The target is a bacterial HMA domain-containing protein.

Target sequence: MVKKVFLIKDMHCTACVMRVEGIEDDLPGIKHISASYQKQQMSVEYDENQVSEAQIISAVARLGYHVEMN

Starting antibody Fv, with VH and VL each numbered sequentially: VH: QVQLVQSGAEVRKPGASVTVSCKTSGYTFTKFPVVWVRQAPGQGLEWMGVILPKFGQTYFAQKFKGRVTLTRDTSTSTVFMELSSLRSDDTAIYYCAREPLYRVSPHSKYESPFWGQGTLVTVSS VL: DIVMTQSPLSLPVTPGEAASISCRSSQSVVIPGNLQMLDWYLQKPGQSPQLLIYLASNRDTGVPHRFSGSGSGTEFTLKISRVEAEDVGVYYCMQSYGNSTFGQGTKVEIK

Computed backbone of the complex, before any changes:
Amino acid sequence: MVKKVFLIKDMHCTACVMRVEGIEDDLPGIKHISASYQKQQMSVEYDENQVSEAQIISAVARLGYHVEMN
Amino acid sequence: QVQLVQSGAEVRKPGASVTVSCKTSGYTFTKFPVVWVRQAPGQGLEWMGVILPKFGQTYFAQKFKGRVTLTRDTSTSTVFMELSSLRSDDTAIYYCAREPLYRVSPHSKYESPFWGQGTLVTVSS
Amino acid sequence: DIVMTQSPLSLPVTPGEAASISCRSSQSVVIPGNLQMLDWYLQKPGQSPQLLIYLASNRDTGVPHRFSGSGSGTEFTLKISRVEAEDVGVYYCMQSYGNSTFGQGTKVEIK
């Protein structure tokens, strides 16, 4: 079980937050996901045996958002 | 059947606070943002802020920052709007509304907004 | 906050005429996926606002096809192909790109 915070600097509305959080519908290994457009951050808790960091980044990127890591 | 039912009309003096409730039913409360919009007599619509009920995140128009508080009670599916330091120009009808739901894909199912009936708040000396 | 500017602010029409309302935003209201975060509302006399058009060009459920929306970026238009008496009221554009803001409203009335 891994918890990571991702930066999404082009997220700035409630619809953006809802769309980003919605990636859990396609990625069953995500246990908790929450996003904030004030912080421009997505916090994800996931089972690394079911979903990879790359899959999470790819799901957000398919929405058109740019994800940054540390 | 989706409903948003607001608390009754309020009269306040300048400097006081007011709380308007918005009780929701007929849908999953935590799935949709709830917005607050007001309209002064003879004036246009003014967006005040939004609460995302699942985690309670709030965002406010710059004009209302510091004076408006949005909270929710998930056990009663109710949203509360408190406006403090009232002035006579805060006299308005206050609406709550359920925002439309946008899914991950642009081709996802659309769900329409629903509006409360409005709550008149009158601020007079 | 993003400023939304509507034109005209008053629009008297004869029944059966076309009507056109413009809305300009102070910055682009486009989010990823080319989504135009611009909605149109109608407030009929004595009623709560009702959504007409979402995401610039999509009609809400039950909205007559005489209503159409278009535009992108900073410039948007609502058109009514043939105005009917029931279309009287105040029309608002609203952006939801950031914290939302409404335009000033356009009052449509029968002359």
């Amino acid at each position: 079980m891994v918890k990571k915070v991702f930066l999404i600097k082009d997220m700035h509305c409630t619809a953006c937050v809802m769309r980003v959080e919605g990636i859990e519908d396609d990625l069953p290994g995500i246990k908790h996901i929450s996003a904030s457009y004030q912080k421009q951050q997505m916090s994800v808790e996931y089972d690394e045996n079911q979903v990879s960091e790359a899959q999470i980044i790819s799901a957000v990127a398919r929405l058109g958002y740019h994800v940054e890591m540390n | 059947q989706v409903q948003l039912v607001q608390s009754g009309a309020e009269v306040r003096k300048p400097g006081a606070s007011v709380t308007v409730s918005c009780k929701t039913s007929g849908y999953t409360f935590t799935k949709f943002p709830v917005v607050w919009v007001r309209q002064a007599p003879g004036q246009g619509l003014e967006w005040m802020g939004v609460i995302l009920p699942k985690f309670g995140q709030t965002y406010f128009a710059q004009k209302f920052k510091g004076r408006v508080t949005l909270t929710r009670d998930t056990s009663t599916s109710t949203v509360f709007m408190e406006l403090s330091s009232l002035r006579s120009d805060d006299t308005a009808i206050y609406y709550c509304a359920r925002e439309p739901l946008y899914r991950v894909s642009p081709h996802s199912k659309y769900e329409s907004p629903f509006w409360g009936q409005g709550t008149l708040v009158t601020v007079s000396s | 906050d993003i400023v939304m500017t509507q034109s005209p602010l008053s629009l008297p029409v004869t029944p059966g005429e076309a009507a056109s309302i413009s809305c300009r935003s102070s910055q682009s209201v486009v989010i990823p996926g080319n989504l135009q975060m611009l909605d149109w509302y109608l407030q009929k006399p004595g009623q709560s606002p009702q959504l007409l058009i979402y995401l610039a060009s999509n009609r809400d459920t039950g909205v007559p096809h005489r209503f159409s929306g278009s535009g992108s970026g900073t410039e948007f238009t609502l058109k009514i192909s043939r105005v009917e008496a029931e279309d009287v009221g105040v029309y608002y554009c609203m952006q939801s790109y950031g914290n939302s803001t409404f335009g000033q409203g356009t009052k449509v009335e029968i002359k």

All structures and binding outcomes described here are computed rather than measured.

## Design 1: VL position 31

What does I to Y at position 31, in CDR-L1, do?

Result: The predicted effect is strongly negative. VL I31 rests against target H12, C13 and C16, whereas the tyrosine version cannot be placed reliably on the target. The ring may be too bulky for this spot. The starting design remains the parent.

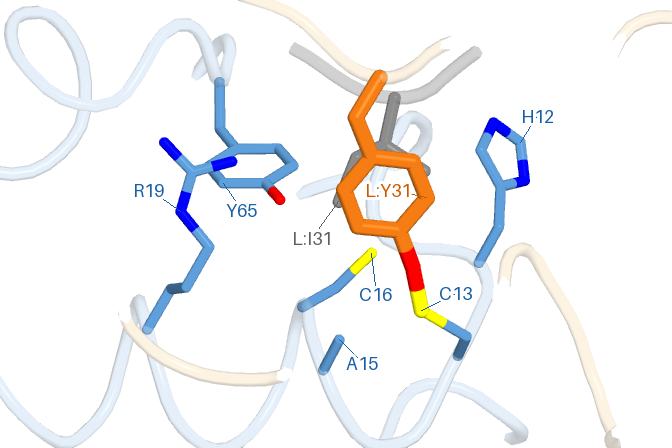
VL I to Y at position 31 near target H12, C13, C16 and R19, with the old side chain gray, the new one orange and target residues blue. In every panel, a dashed line is a polar contact in that particular model; only those that persist from model to model count as bonds in the text.

## Design 2: VH position 101

Does L to I at position 101, in CDR-H3, matter?

Result: Predicted binding is essentially unchanged, and the parent stays. Both side chains only graze target M18, so moving the branch point probably has little to act on.

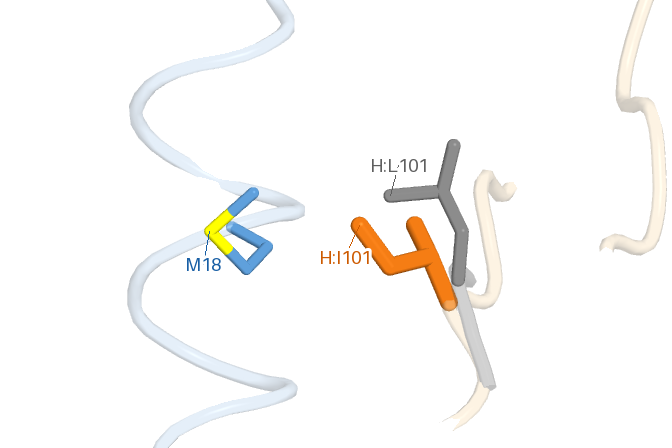
VH L to I at position 101, with target M18.

## Design 3: VH position 104

How does V to Q at position 104, in CDR-H3, fare?

Result: The replacement is computed to be neutral and is not kept. VH V104 brushes target R19 and L63, while glutamine finds no lasting partner. VH L101 settles against target M18, with no evident net benefit.

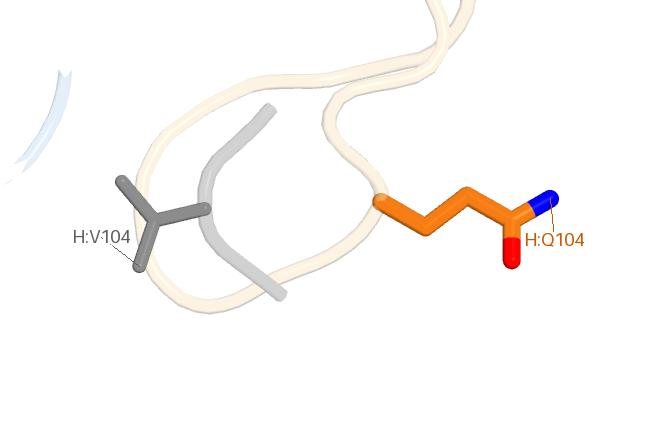
VH V to Q at position 104, with the old binder overlaid on the new pose.

## Design 4: VL position 32

What follows from P to D at position 32, in CDR-L1?

Result: This design is predicted to bind more weakly and is set aside. VL P32 lies against target G64 and Y65, and its backbone hydrogen-bonds to target R19. With aspartate, no dependable binding arrangement emerges. Proline's rigid, nonpolar ring may both shape the loop and suit this surface.

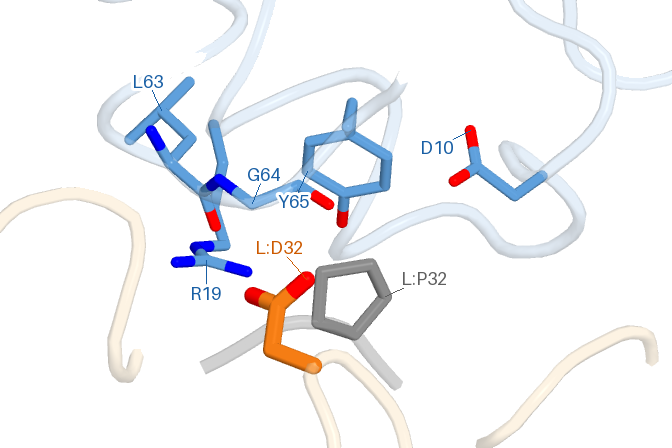
VL P to D at position 32, overlaid on the parent's pose, with target D10, R19, L63, G64 and Y65.

## Design 5: VL position 96

What is the effect of S to N at position 96, in CDR-L3?

Result: The predicted effect is negligible, so serine stays. VL S96 has only glancing contact with target C13, and asparagine skims both C13 and T14. Closer contact between VH V104 and target R19 brings no clear advantage.

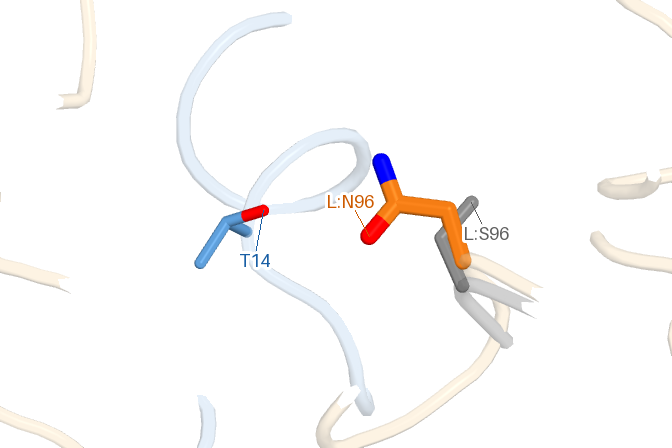
VL S to N at position 96, with target T14.

## Design 6: VL position 32

How does P to N at position 32 compare with the parent?

Result: It is computed to be unfavorable, and proline is retained. The parent's contacts with target R19, G64 and Y65 give way to an uncertain placement. Since asparagine is uncharged, loss of the proline ring is a likelier explanation than charge for both results here.

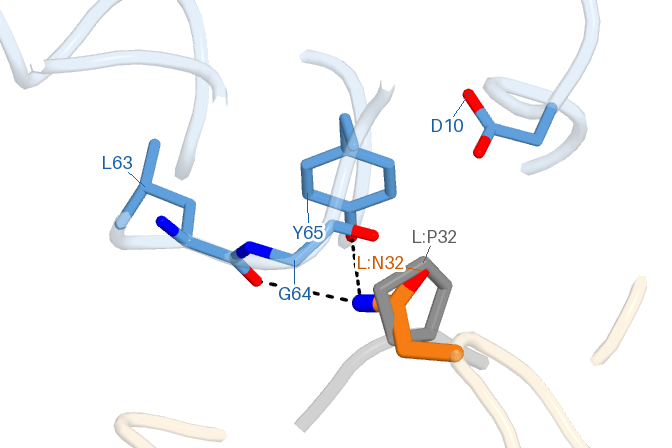
VL P to N at position 32, with target D10, L63, G64 and Y65.

## Design 7: VL position 96

What happens with S to I at position 96?

Result: Computed binding stays about level, and the parent stands. Like serine, isoleucine scarcely reaches target C13, and VH V104 again leans on target R19. With polar and nonpolar replacements both tolerated, this position seems peripheral.

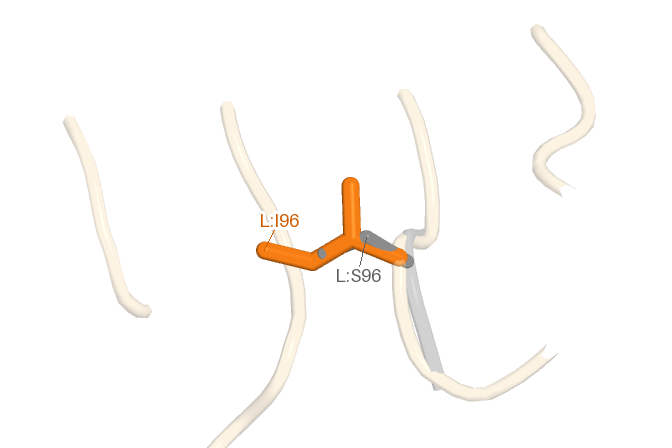
VL S to I at position 96, with no target residue near enough to draw.

## Design 8: VL position 98

What does G to Q at position 98, in CDR-L3, change?

Result: The design is predicted to bind much more tightly and becomes the parent. Glycine only brushes target H12 and C13. Glutamine hydrogen-bonds to the backbone of target T14 and to target Y37, and also lies against that tyrosine.

Nearby, VL Y97 gains contact with target C13 and a backbone-to-backbone hydrogen bond with target A15. VH Y59 takes over from VH V50 and L52 against target T14, and VH F55 leaves target S34. The new amide plausibly anchors CDR-L3 at the start of the target helix, where backbone groups are free to accept partners.

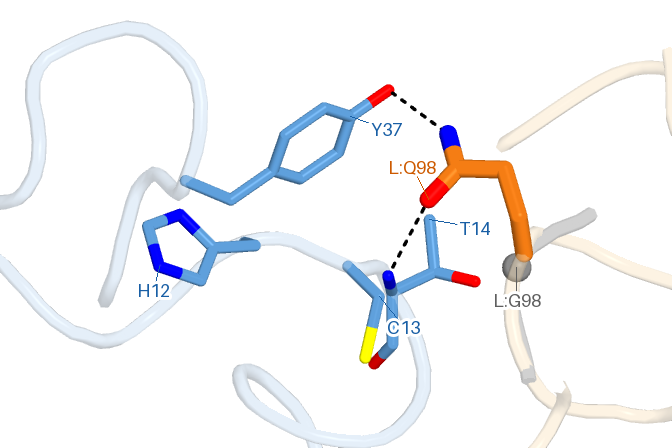
VL G to Q at position 98, with the old binder overlaid on the new pose beside target H12, C13, T14 and Y37.

## Design 9: VL position 97

How does Y to Q at position 97, in CDR-L3, affect binding?

Result: The predicted effect is negative, so tyrosine stays. Glutamine hydrogen-bonds to target H12 but gives up tyrosine's contacts with target C13 and A15. The binder shifts, and VL Q98 loses its hold on target T14 and Y37. New contacts from VH L52 to target T14 and V17, and from VH F55 to target S34, apparently cannot compensate. The aromatic ring may help seat the whole loop.

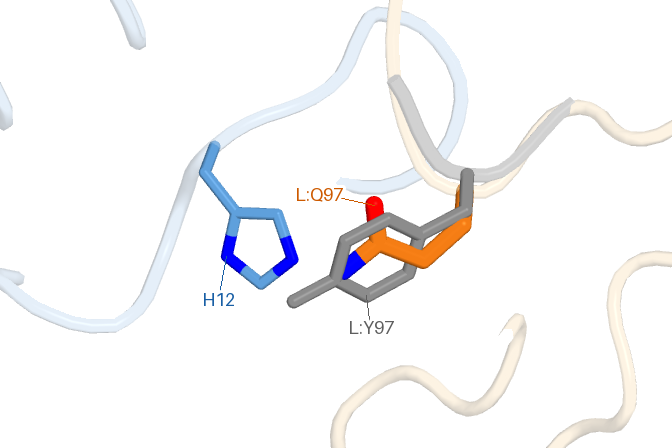
VL Y to Q at position 97, with the old binder overlaid on the new pose beside target H12.

## Design 10: VL position 99

What comes of N to D at position 99, in CDR-L3?

Result: This replacement is computed to be highly unfavorable and is dropped. The backbone of VL N99 hydrogen-bonds to target T14, whereas aspartate bonds to target Y37 in a shifted complex. VL Y97 loses target C13 and A15, and VH L52 trades target M18 for T14. VH V50 also meets target T14, and VH F55 meets target S34. Asparagine and aspartate are similar in size, which points to the added charge or lost amide donor as the likely cause.

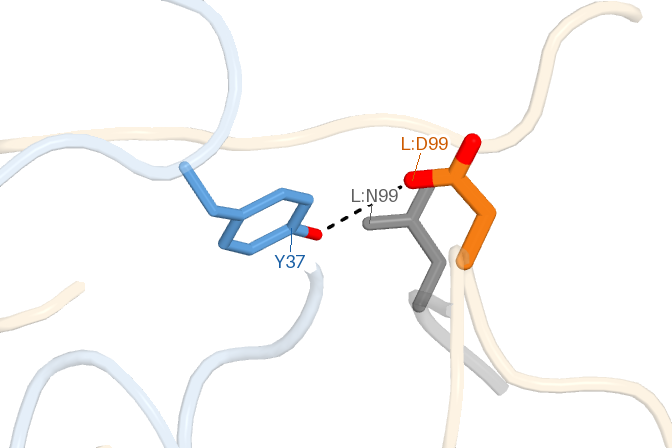
VL N to D at position 99, with the old binder overlaid on the new pose beside target Y37.

## Design 11: VH position 55

Does F to H at position 55, in CDR-H2, make a difference?

Result: Predicted binding hardly moves, and phenylalanine is kept. VH F55 sits against target H32, while histidine instead hydrogen-bonds to target E24. The two interactions may be of similar worth.

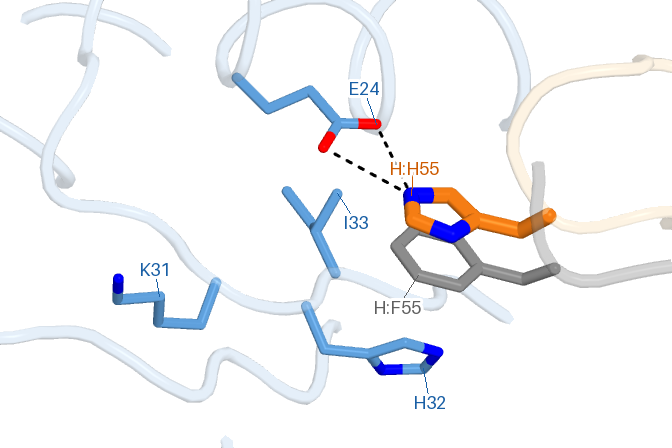
VH F to H at position 55, with target E24, K31, H32 and I33.

## Design 12: VL position 33

What happens with G to L at position 33, in CDR-L1?

Result: The predicted effect is positive, making this the new parent. Glycine has no consistent target contact, but leucine reaches target L63 and G64 at the end of a helix. Covering this nonpolar patch probably accounts for the gain.

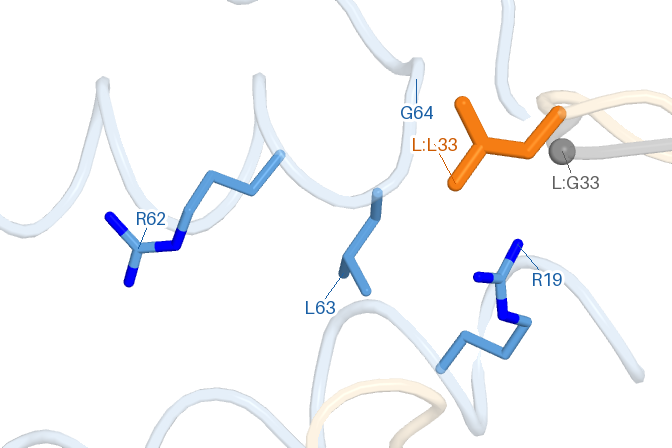
VL G to L at position 33, with target R19, R62, L63 and G64.

## Design 13: VL position 37

How does M to Y at position 37, in CDR-L1, fare?

Result: It is computed to be about neutral and is not carried forward. Either side chain rests on target A15, and VH V50 loses a contact with target M18. The small alanine seems to offer a ring little extra surface.

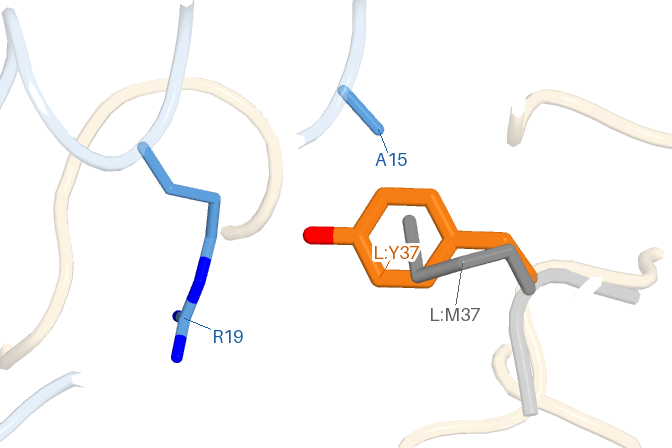
VL M to Y at position 37, with target A15 and R19.

## Design 14: VL position 98

What does Q to N at position 98 do?

Result: The design is predicted to bind about as tightly as the parent, which keeps glutamine. The shorter amide preserves the hydrogen bond to the target T14 backbone, exchanging the bond to target Y37 for another to T14 and contact with target C13. VH V50 loses target M18, and VL L33 loses target G64. The backbone bond common to both amides may be the key feature.

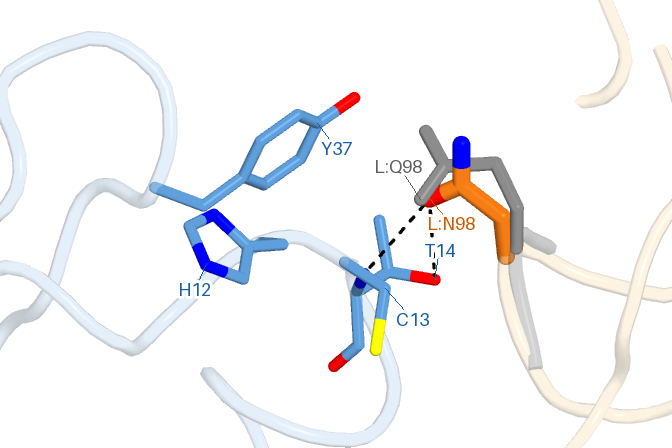
VL Q to N at position 98, with target H12, C13, T14 and Y37.

## Design 15: VH position 57

What is the effect of Q to K at position 57, in CDR-H2?

Result: The replacement is computed to be favorable and is kept. In the parent, VH Q57 hydrogen-bonds to target E21. Lysine forms a salt bridge with that glutamate and a hydrogen bond to the target A35 backbone. Its positive charge and long reach likely suit this site between helix and strand.

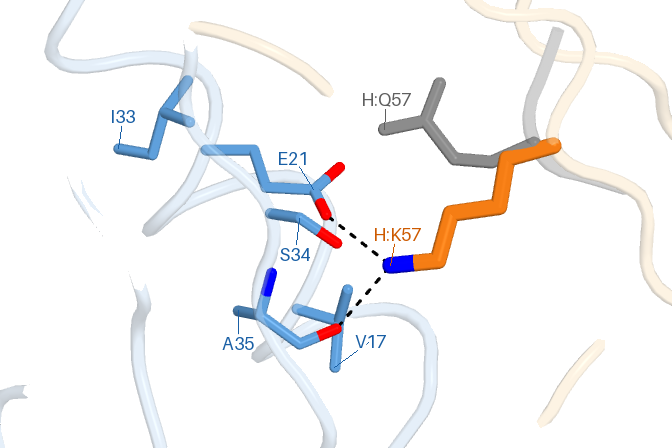
VH Q to K at position 57, with target V17, E21, I33, S34 and A35.

## What this target wants

Design 15 is the best overall and is predicted to bind far more tightly than the start. It combines VL G to Q at position 98, VL G to L at position 33 and VH Q to K at position 57.

Final sequence: VH: QVQLVQSGAEVRKPGASVTVSCKTSGYTFTKFPVVWVRQAPGQGLEWMGVILPKFGKTYFAQKFKGRVTLTRDTSTSTVFMELSSLRSDDTAIYYCAREPLYRVSPHSKYESPFWGQGTLVTVSS VL: DIVMTQSPLSLPVTPGEAASISCRSSQSVVIPLNLQMLDWYLQKPGQSPQLLIYLASNRDTGVPHRFSGSGSGTEFTLKISRVEAEDVGVYYCMQSYQNSTFGQGTKVEIK

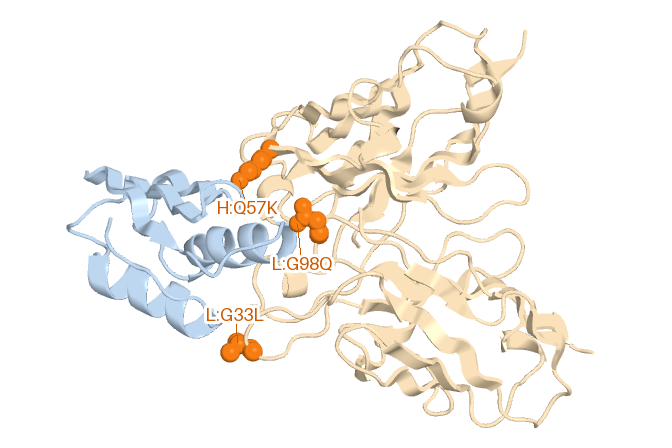
The final complex, with the target pale blue, the binder pale orange and side chains that differ from the start as orange spheres.

The predictions favor CDR-L3 seated against target C13, T14 and A15, with tyrosine at VL 97, a glutamine or asparagine amide at VL 98, and uncharged asparagine at VL 99. In CDR-L1 they favor isoleucine at VL 31, with nonpolar VL P32 and L33 covering target L63 to Y65.

In CDR-H2, a positive side chain at VH 57 suits target E21, and VH 55 accepts phenylalanine or histidine. The model also pairs VH K54 with target E24 and places VH L52 and Y59 on target M18 and VH P106 on target L63, though no replacement tests these.

The predictions argue against tyrosine at VL 31, aspartate or asparagine at VL 32, glutamine at VL 97 and aspartate at VL 99. The replacements tried at VH 101, VH 104, VL 37 and VL 96 make little computed difference.